Side-chain swaps in an antibody Fv against a tautomerase-like protein

The target is a bacterial 4-oxalocrotonate tautomerase-like domain-containing protein.

Target sequence: MPHVIVKAWPGQTEDQKNRLAEAIARNVMEIFETRDASVSVAIEEVAPERWKEEVYVPDIAQADPGTVYKAPGYEM

Starting Fv, numbered sequentially along each chain: VH: QVQLVQSGAEVKKPGSSVKVSCKASGGIFKDYVISWVRQAPGQGLEWMGGIIPIFGTANYAQKFQGRVTITADESTSTAYMELSSLRSEDTAVYYCARGHVDKPPDENLVWGKGTTVTVSS VL: QSVLTQPPSVSAAPGQKVTISCSGSSSNIGRNYVSWYQQLPGTAPKLLIYDNSKRASGIPDRFSGSKSGTSATLGITGLQTGDEADYYCGTDDSSSLASAVFGGGTKLTVL

The two are predicted to dock like this:
Amino acid sequence: MPHVIVKAWPGQTEDQKNRLAEAIARNVMEIFETRDASVSVAIEEVAPERWKEEVYVPDIAQADPGTVYKAPGYEM
Amino acid sequence: QVQLVQSGAEVKKPGSSVKVSCKASGGIFKDYVISWVRQAPGQGLEWMGGIIPIFGTANYAQKFQGRVTITADESTSTAYMELSSLRSEDTAVYYCARGHVDKPPDENLVWGKGTTVTVSS
Amino acid sequence: QSVLTQPPSVSAAPGQKVTISCSGSSSNIGRNYVSWYQQLPGTAPKLLIYDNSKRASGIPDRFSGSKSGTSATLGITGLQTGDEADYYCGTDDSSSLASAVFGGGTKLTVL
């Protein structure tokens, strides 16, 4: 039962968010061989001034070992 | 190998109810989908509904909504399908099938042998 | 009335090829994996194809499946008399996780 959370800076349209959610759901279904109805996608906007505290530190820098499969090209 | 063992054939009168059981011998039940599919004589397969025992929720085909109740008892690895207000057109073979919630059906899909329910006056 | 549409019958001679079509909608075939089942007389359905095009264990490669848009196709080559059966397509519906929909079935006759 996959649930995907995308955290991003603001600035995307609702159309872009809907298209991204659809594309992610399809990729998860096909790669994990799971049902379309079992996949959920949320898109959360986080302001740049809160990015370090709310995203970088908890989800990237202090992530459990082996959970970040694609690292960013930046440090904060 | 997991097998689905269904209860025996039933003969019922119009207006009564039938409850068919489906036991998963040698396997776990809770993270699977248990589906009920019927087939009237000379007709095609017709999905009636299904349950995911770990969620405790059942979904029903619109045609059967209000007449069918699907339940599961995880302690006995048994699912039940109860169909009420029986009519002669409910005469069919009733199959249960087990598929995994997330995994592909290849090794995870199992069918029961079917239970014949005959509705006659 | 089946949710998925199949031809009621197809026929061909031994050694020939047939295809069986299955037509649905964007909420079922369009977004979900299609399976194909063989049902011999007096028996429960048997899985042939899953995930649109993958053969189930023990199914010979003369059985094939494909999906395009809201339609799916079962292909059978090198027809044998033992292939006479009813064939069903099935899939999920994205509106409900435990849902399933079937085609009305296609009777294959090998002449």
């Amino acid at each position: 039962m996959p649930h995907v959370i995308v955290k991003a800076w603001p600035g995307q349209t609702e159309d872009q968010k809907n298209r991204l959610a659809e594309a992610i759901a399809r990729n998860v279904m096909e790669i994990f061989e799971t049902r379309d109805a079992s996949v959920s996608v949320a898109i959360e906007e986080v302001a740049p001034e809160r990015w370090k505290e709310e995203v970088y530190v908890p989800d990237i820098a202090q992530a459990d070992p082996g959970t970040v499969y694609k690292a960013p090209g930046y440090e904060m | 190998q997991v097998q689905l063992v269904q209860s025996g054939a039933e003969v019922k009168k119009p207006g009564s109810s039938v409850k068919v059981s489906c036991k998963a011998s040698g396997g776990i039940f809770k993270d699977y989908v248990i589906s009920w599919v019927r087939q009237a004589p000379g007709q095609g397969l017709e999905w009636m509904g299904g349950i995911i025992p770990i969620f405790g929720t059942a979904n029903y085909a619109q045609k059967f909504q209000g007449r069918v109740t699907i339940t599961a008892d995880e302690s006995t690895s048994t699912a039940y399908m109860e169909l009420s207000s029986l009519r002669s057109e409910d005469t069919a073979v009733y199959y249960c099938a087990r598929g995994h919630v997330d995994k592909p059906p290849d090794e995870n899909l199992v069918w029961g042998k079917g239970t014949t329910v005959t509705v006659s006056s | 009335q089946s949710v998925l549409t199949q031809p009621p019958s197809v026929s061909a001679a031994p050694g020939q090829k047939v295809t069986i079509s299955c037509s649905g909608s964007s909420s079922n075939i369009g977004r979900n994996y299609v399976s194909w089942y063989q049902q011999l007389p007096g028996t429960a359905p048997k899985l042939l194809i899953y995930d649109n095009s993958k053969r189930a264990s023990g199914i010979p490669d003369r059985f094939s499946g494909s999906k395009s848009g809201t339609s799916a196709t079962l292909g059978i080559t090198g027809l044998q008399t033992g292939d006479e059966a009813d064939y069903y397509c099935g899939t999920d519906d994205s509106s409900s996780l435990a849902s399933a929909v079937f085609g009305g079935g296609t009777k294959l006759t090998v002449l």

All structures and binding changes here are a computational model's predictions, not observations.

Step 1 is light Asp92→Gly in CDR-L3, where the aspartate forms a salt bridge with target Arg35. Predicted binding verdict: worsened. The model cannot place the variant reliably, probably because glycine leaves the arginine without its counter-charge. The starting design remains the template, the best so far.

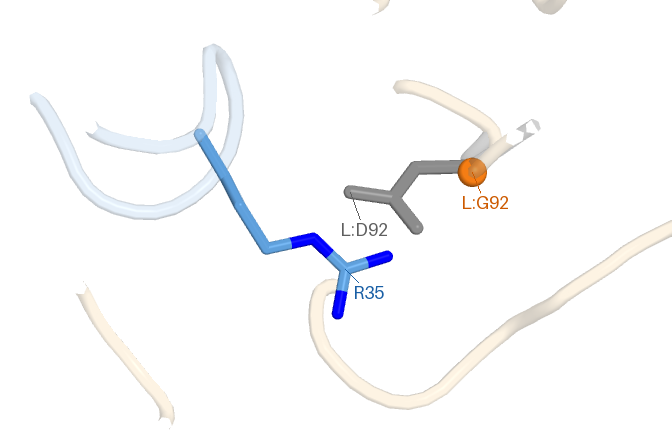
Light Asp92→Gly beside target Arg35, with the old side chain gray, the new one orange and the target blue. The close-ups each come from a single predicted structure, whose polar contacts are dashed; the text goes by what most predictions agree on, which may be fewer bonds.

Step 2 is light Ser96→Asp, at a CDR-L3 position that just grazes target Ala37. The swap is computed to be about neutral. Aspartate is equally marginal there, so its charge seems to have little to act on. The template stays.

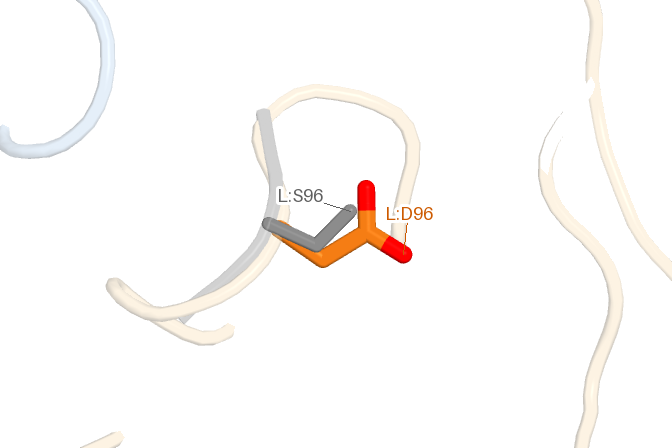
Light Ser96→Asp, with no target residue near enough to draw.

Step 3 is heavy Asp102→Ser + light Asp92→Ser + light Leu97→Thr. Heavy Asp102, in CDR-H3, lies against target Met1 and hydrogen-bonds to its backbone and to target Thr34. Light Asp92 pairs with target Arg35, and light Leu97 covers target Met1 and Ala37. The prediction is that these swaps leave the Fv binding less tightly. No dependable pose emerges. Two charges and a hydrophobic contact go at once, so blame cannot be divided, and none is kept.

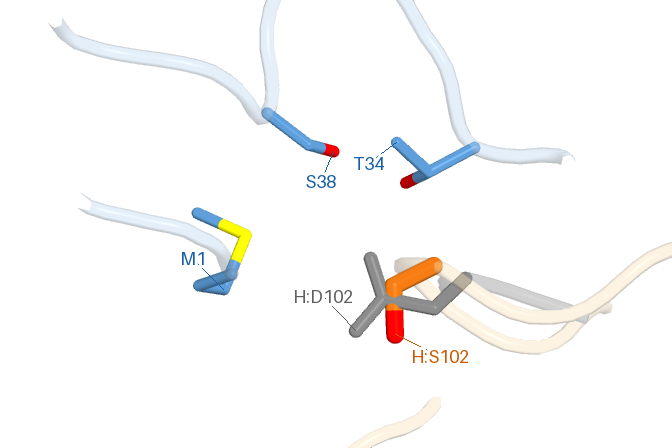
Heavy Asp102→Ser with target Met1, Thr34 and Ser38.

Step 4 is light Tyr33→His in CDR-L1. The tyrosine rests on target Met29 and hydrogen-bonds to its backbone. Predicted verdict: roughly steady. Histidine lacks that bond but lies against target Met29 and Glu33, suggesting that ring contact matters more than the hydroxyl. The template keeps tyrosine.

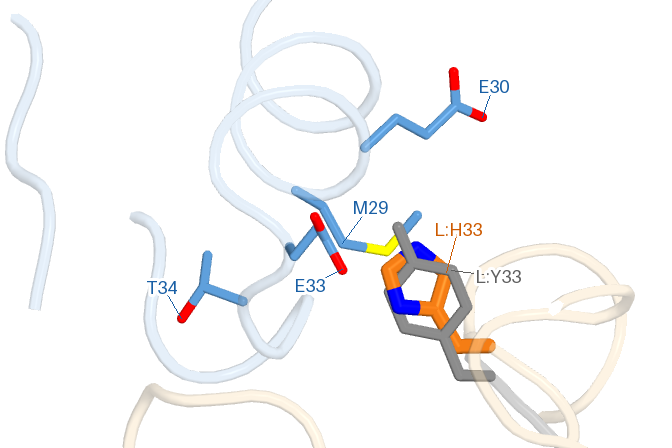
Light Tyr33→His with target Met29, Glu30, Glu33 and Thr34.

Step 5 is light Asn32→Phe, where the asparagine only brushes target Asp36. The computed result is a loss. The variant's placement is uncertain; a bulky nonpolar ring may fit poorly beside the carboxylate or distort CDR-L1. Asparagine stays.

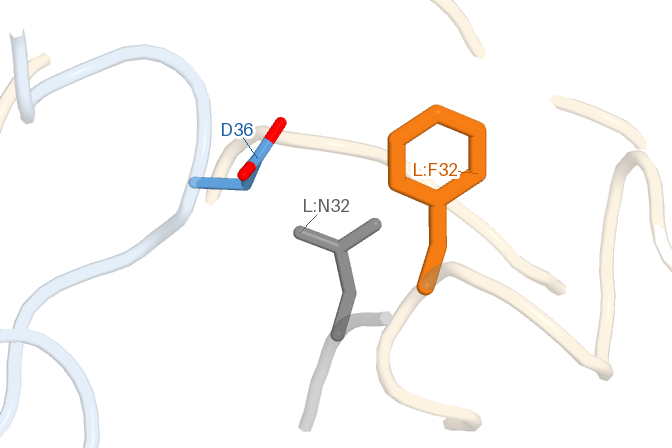
Light Asn32→Phe beside target Asp36.

Step 6 is light Arg31→Leu + light Tyr33→Phe + light Asp92→Glu. Arg31 forms salt bridges with target Glu22 and Asp36, Tyr33 holds target Met29, and Asp92 pairs with target Arg35. The Fv is expected to bind about as tightly as before. Leu31 gives up both bridges and leans on target Arg26, Phe33 spreads over target Met29, Glu30 and Glu33, and Glu92 keeps its bridge. Gains and losses may be cancelling. The template is unchanged.

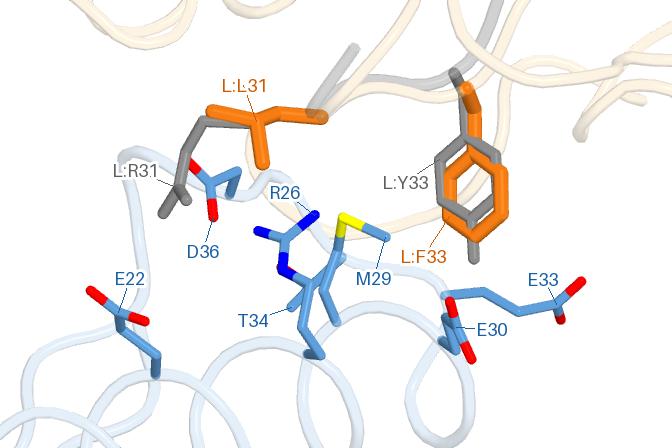
Light Tyr33→Phe and Arg31→Leu with target Glu22, Arg26, Met29, Glu33 and Asp36.

Step 7 is heavy Phe55→His + light Asn32→Gln + light Asp51→Gly. Heavy Phe55, in CDR-H2, sits against target Met1. Light Asn32 skims target Asp36, and light Asp51, in CDR-L2, is near the like-charged target Glu33. Modelled binding holds about steady. Heavy His55 hardly reaches Met1, light Gln32 grazes target Met29 and Asp36, and light Gly51 removes the repulsion. CDR-H3 gains backbone bonds to target Arg35 while losing a bond to target Thr34. These trades may offset one another, and nothing is carried forward.

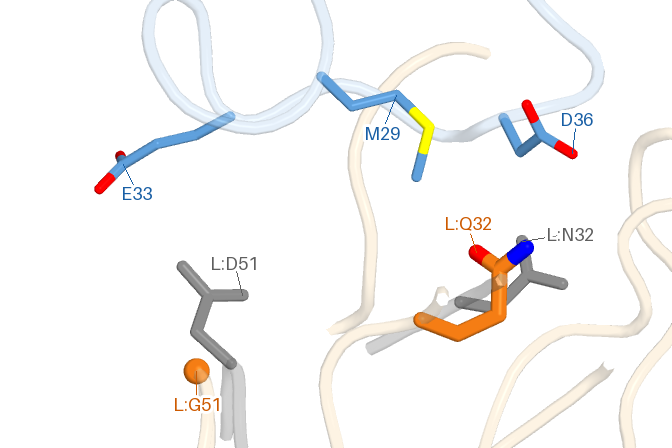
Light Asn32→Gln and Asp51→Gly with target Met29, Glu33 and Asp36.

Step 8 is heavy Asp102→Asn + light Ser94→His + light Leu97→Gly. Heavy Asp102 bonds to target Met1 and Thr34, light Ser94 hydrogen-bonds to target Asp36, and light Leu97 contacts target Met1 and Ala37. The computed verdict is a loss, with no trustworthy pose. As in step 3, the acid and the leucine flanking Met1 disappear together, though any of the three swaps could be responsible. All are dropped.

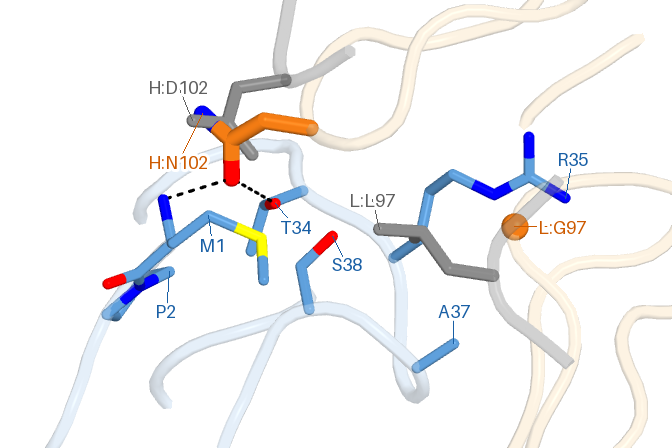
Heavy Asp102→Asn and light Leu97→Gly with target Met1, Thr34, Arg35, Ala37 and Ser38.

Step 9 is heavy Val101→Glu + heavy Pro104→Tyr + light Arg31→Leu. In CDR-H3, Val101 touches target Met1 and bonds through its backbone to target Arg35, while Pro104 rests on target Glu33. Light Arg31 bridges target Glu22 and Asp36. The model expects a looser hold and settles on no clear arrangement. Light Leu31 was tolerated in other company in step 6, so suspicion leans toward the heavy swaps, which may reshape their loop. The template stands.

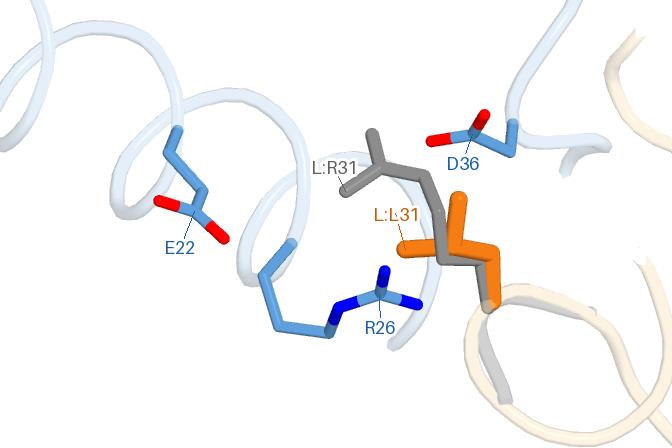
Light Arg31→Leu with target Glu22, Arg26 and Asp36.

Step 10 is light Ala56→Pro, at a CDR-L2 position with no lasting target contact. Predicted binding verdict: improved. Proline does not reach the target either, but the backbones of heavy Asp102 and Lys103 now bond to target Arg35. Heavy Pro104 shifts from target Glu33 to Thr34, and heavy Asp102 loses its Thr34 bond. Proline may stiffen its loop, but similar shifts brought no net gain in step 7, so the contacts do not really explain the result. This variant becomes the template.

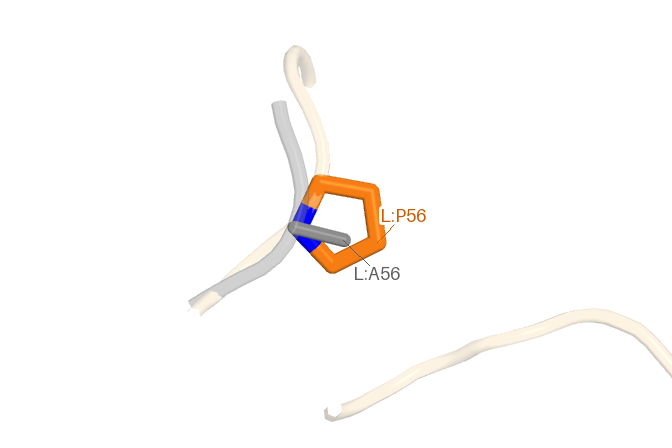
Light Ala56→Pro, with no target residue close enough to show.

Step 11 is light Gly30→Ser + light Asp92→Leu + light Ser96→Ile. Gly30 makes no regular contact, Asp92 now both lies against and pairs with target Arg35, and Ser96 grazes target Ala37. The computed result is a large loss, and the complex cannot be modelled with confidence. Removing the acid at 92 is a plausible cause, given step 1, although the other swaps may contribute. None is kept.

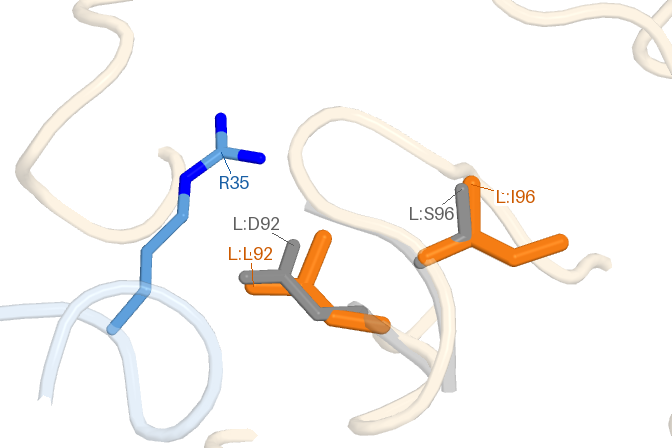
Light Asp92→Leu and Ser96→Ile with target Arg35.

Step 12 is light Ser94→His alone, replacing the hydroxyl that bonds to target Asp36. The Fv is predicted to bind far less tightly. Its pose is unresolved, but a likely reading is that the site suits a small hydrogen-bond donor and has no room for a ring. This swap may also have been enough to sink step 8. Serine stays.

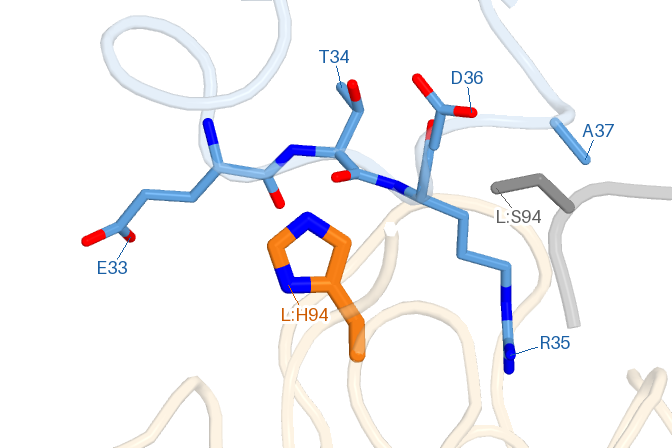
Light Ser94→His laid onto the template's pose, with target Glu33 through Ala37.

Step 13 is light Tyr33→Phe alone. In this template the tyrosine contacts target Met29 and Glu33 and bonds to the Met29 backbone. Modelled binding improves. Phenylalanine forgoes the bond and adds contact with target Glu30, while light Arg31 loses its bridge to target Asp36. Without the hydroxyl, the ring probably settles better across the methionine and the nonpolar stems of the glutamates. Light Phe33 joins Pro56 in the template.

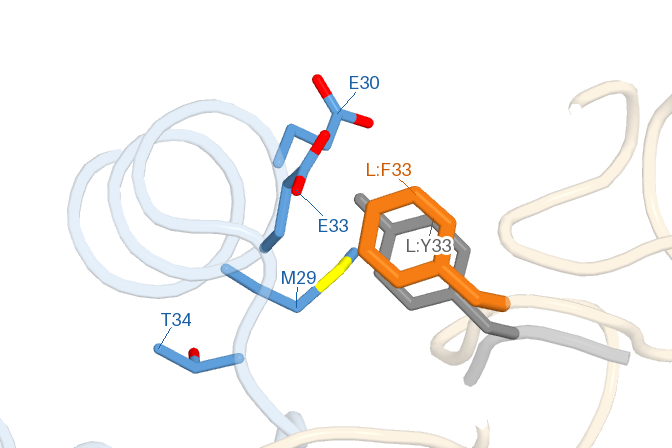
Light Tyr33→Phe with target Met29, Glu30, Glu33 and Thr34.

Step 14 is light Lys54→Gly + light Asp92→Glu + light Ala98→Glu. Lys54, in CDR-L2, forms a salt bridge with target Glu33, Asp92 pairs with target Arg35, and Ala98 lies against that same arginine. The computed verdict is a large loss. Gly54 and Glu98 make no stable contact, although Glu92 keeps its bridge and light Arg31 regains target Asp36. The two vanished contacts could matter, but this step cannot separate the swaps. The template is retained.

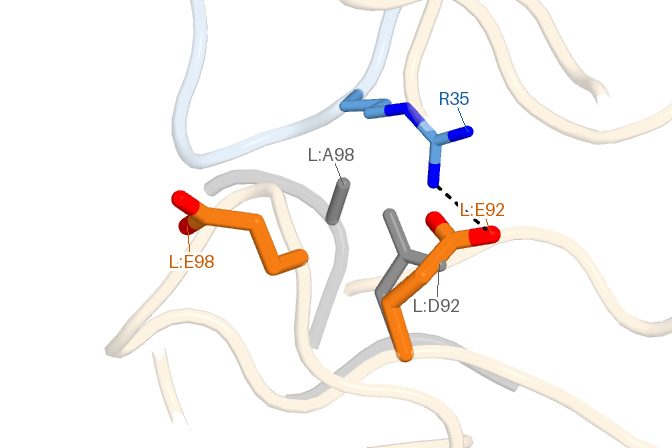
Light Asp92→Glu and Ala98→Glu with target Arg35.

Step 15 is light Asp92→Glu alone, lengthening the partner of target Arg35 by one methylene. The model expects much weaker binding. The salt bridge survives and heavy Asp102 gains a backbone bond to target Thr34, but light Ala98 comes off Arg35 and light Asn32 loses a hydrogen bond to the target Asp36 backbone. The longer acid seems to disturb the surrounding fit, which could account for step 14. Its cost may have been masked in step 6, or may depend on the template. Aspartate stays.

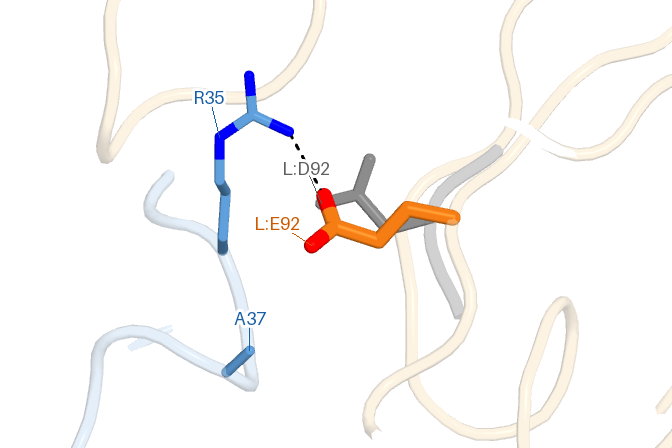
Light Asp92→Glu with target Arg35 and Ala37.

Step 16 is light Phe33→Trp + light Asp51→Ser + light Ser99→Lys. Phe33 covers target Met29, Glu30 and Glu33, Asp51 sits near the like charge of target Glu33, and Ser99 has no consistent contact. Predicted binding verdict: improved. Trp33 keeps the ring contacts and adds a hydrogen bond to the target Thr34 backbone, while Ser51 and Lys99 stay clear of the target. Heavy Asp102 gains a backbone bond to target Ser38, and light Arg31 comes near the like-charged target Arg26. The indole's bond and the relieved repulsion at 51 are both plausible contributors, neither tested alone. All three swaps enter the template.

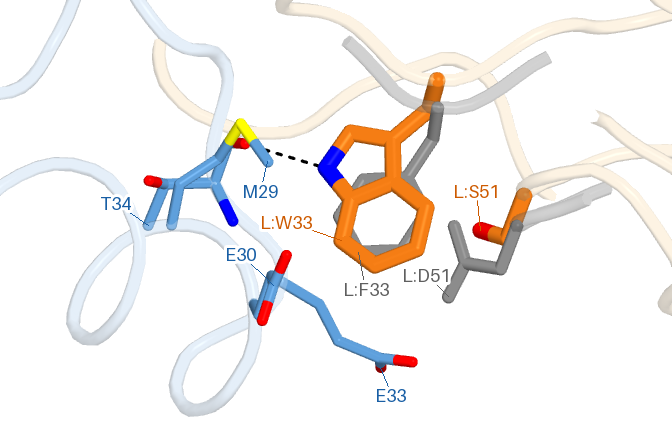
Light Phe33→Trp and Asp51→Ser with target Met29, Glu30, Glu33 and Thr34.

Step 17 is heavy Pro104→Arg + light Trp33→Tyr + light Ser51→Asp. Heavy Pro104 rests on target Thr34, light Trp33 spans target Met29, Glu30 and Glu33 and bonds to Thr34, and light Ser51 touches nothing. The computed result is a loss. Heavy Arg104 lies along target Glu33 to Arg35 and bonds to the target backbone, but light Tyr33 contacts only Met29 and light Asp51 restores the repulsion. Bonds from heavy Asp102 to target Ser38 and from light Asn32 to target Asp36 also go. The arginine's new contacts apparently do not compensate, and the set is dropped.

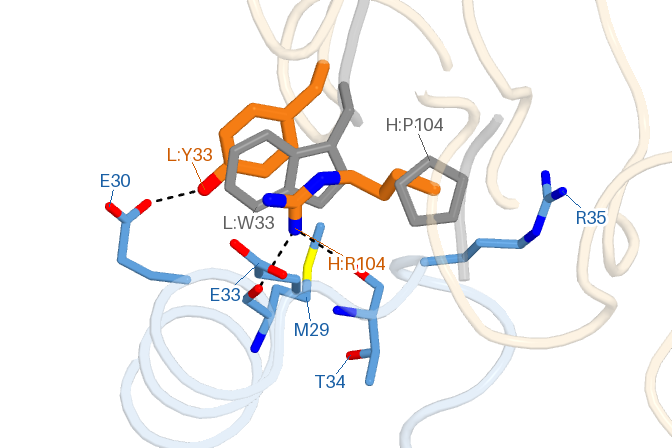
Heavy Pro104→Arg and light Trp33→Tyr with target Met29, Glu30, Glu33, Thr34 and Arg35.

Step 18 is light Leu97→Ala. The leucine now nestles among target Met1, Arg35, Ala37 and Ser38. The swap is predicted to loosen the Fv's hold. Alanine reaches none of them, and light Ala98 also leaves Arg35. The site seems to need hydrophobic bulk, consistent with the threonine and glycine variants of steps 3 and 8. Leucine stays.

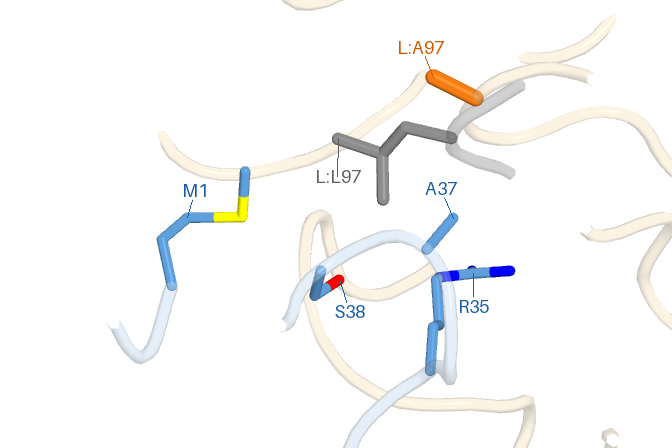
Light Leu97→Ala with target Met1, Arg35, Ala37 and Ser38.

The best design is the step 16 template, carrying light Tyr33→Trp + Asp51→Ser + Ala56→Pro + Ser99→Lys and an unchanged heavy chain. It is predicted to bind far better than the start, through a confidently modelled interface.

Final sequence: VH: QVQLVQSGAEVKKPGSSVKVSCKASGGIFKDYVISWVRQAPGQGLEWMGGIIPIFGTANYAQKFQGRVTITADESTSTAYMELSSLRSEDTAVYYCARGHVDKPPDENLVWGKGTTVTVSS VL: QSVLTQPPSVSAAPGQKVTISCSGSSSNIGRNWVSWYQQLPGTAPKLLIYSNSKRPSGIPDRFSGSKSGTSATLGITGLQTGDEADYYCGTDDSSSLAKAVFGGGTKLTVL

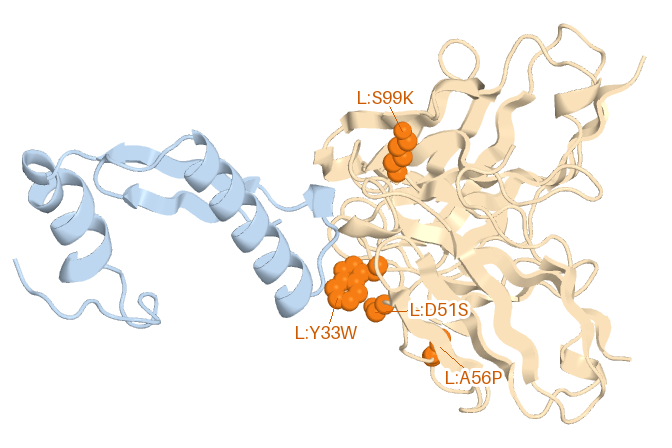
The final complex, target pale blue and Fv pale orange, with side chains that differ from the start as orange spheres.

The predictions favor an interface centered on target Arg35, held by the backbone of heavy residues 100 to 103 and by a short acid at light 92, with light Ala98 alongside. Target Asp36 suits small polar partners, light Ser94 and Asn32. The target's N-terminal Met1 is surrounded by heavy Phe55, heavy Asp102 and a hydrophobic side chain of leucine's size at light 97. The patch of target Met29, Glu30 and Glu33 favors an aromatic ring at light 33: phenylalanine over tyrosine, and tryptophan in the best combination. Light Lys54 and Arg31 supply positive charge for target Glu33 and Glu22, though neither is tested alone. Proline at light 56 helps without touching the target.

The predictions argue against removing or lengthening the acid at light 92, putting a ring at light 32 or 94, and shrinking light 97. More tentatively, they disfavor replacing heavy Asp102 or Pro104, or keeping an acid at light 51 beside target Glu33.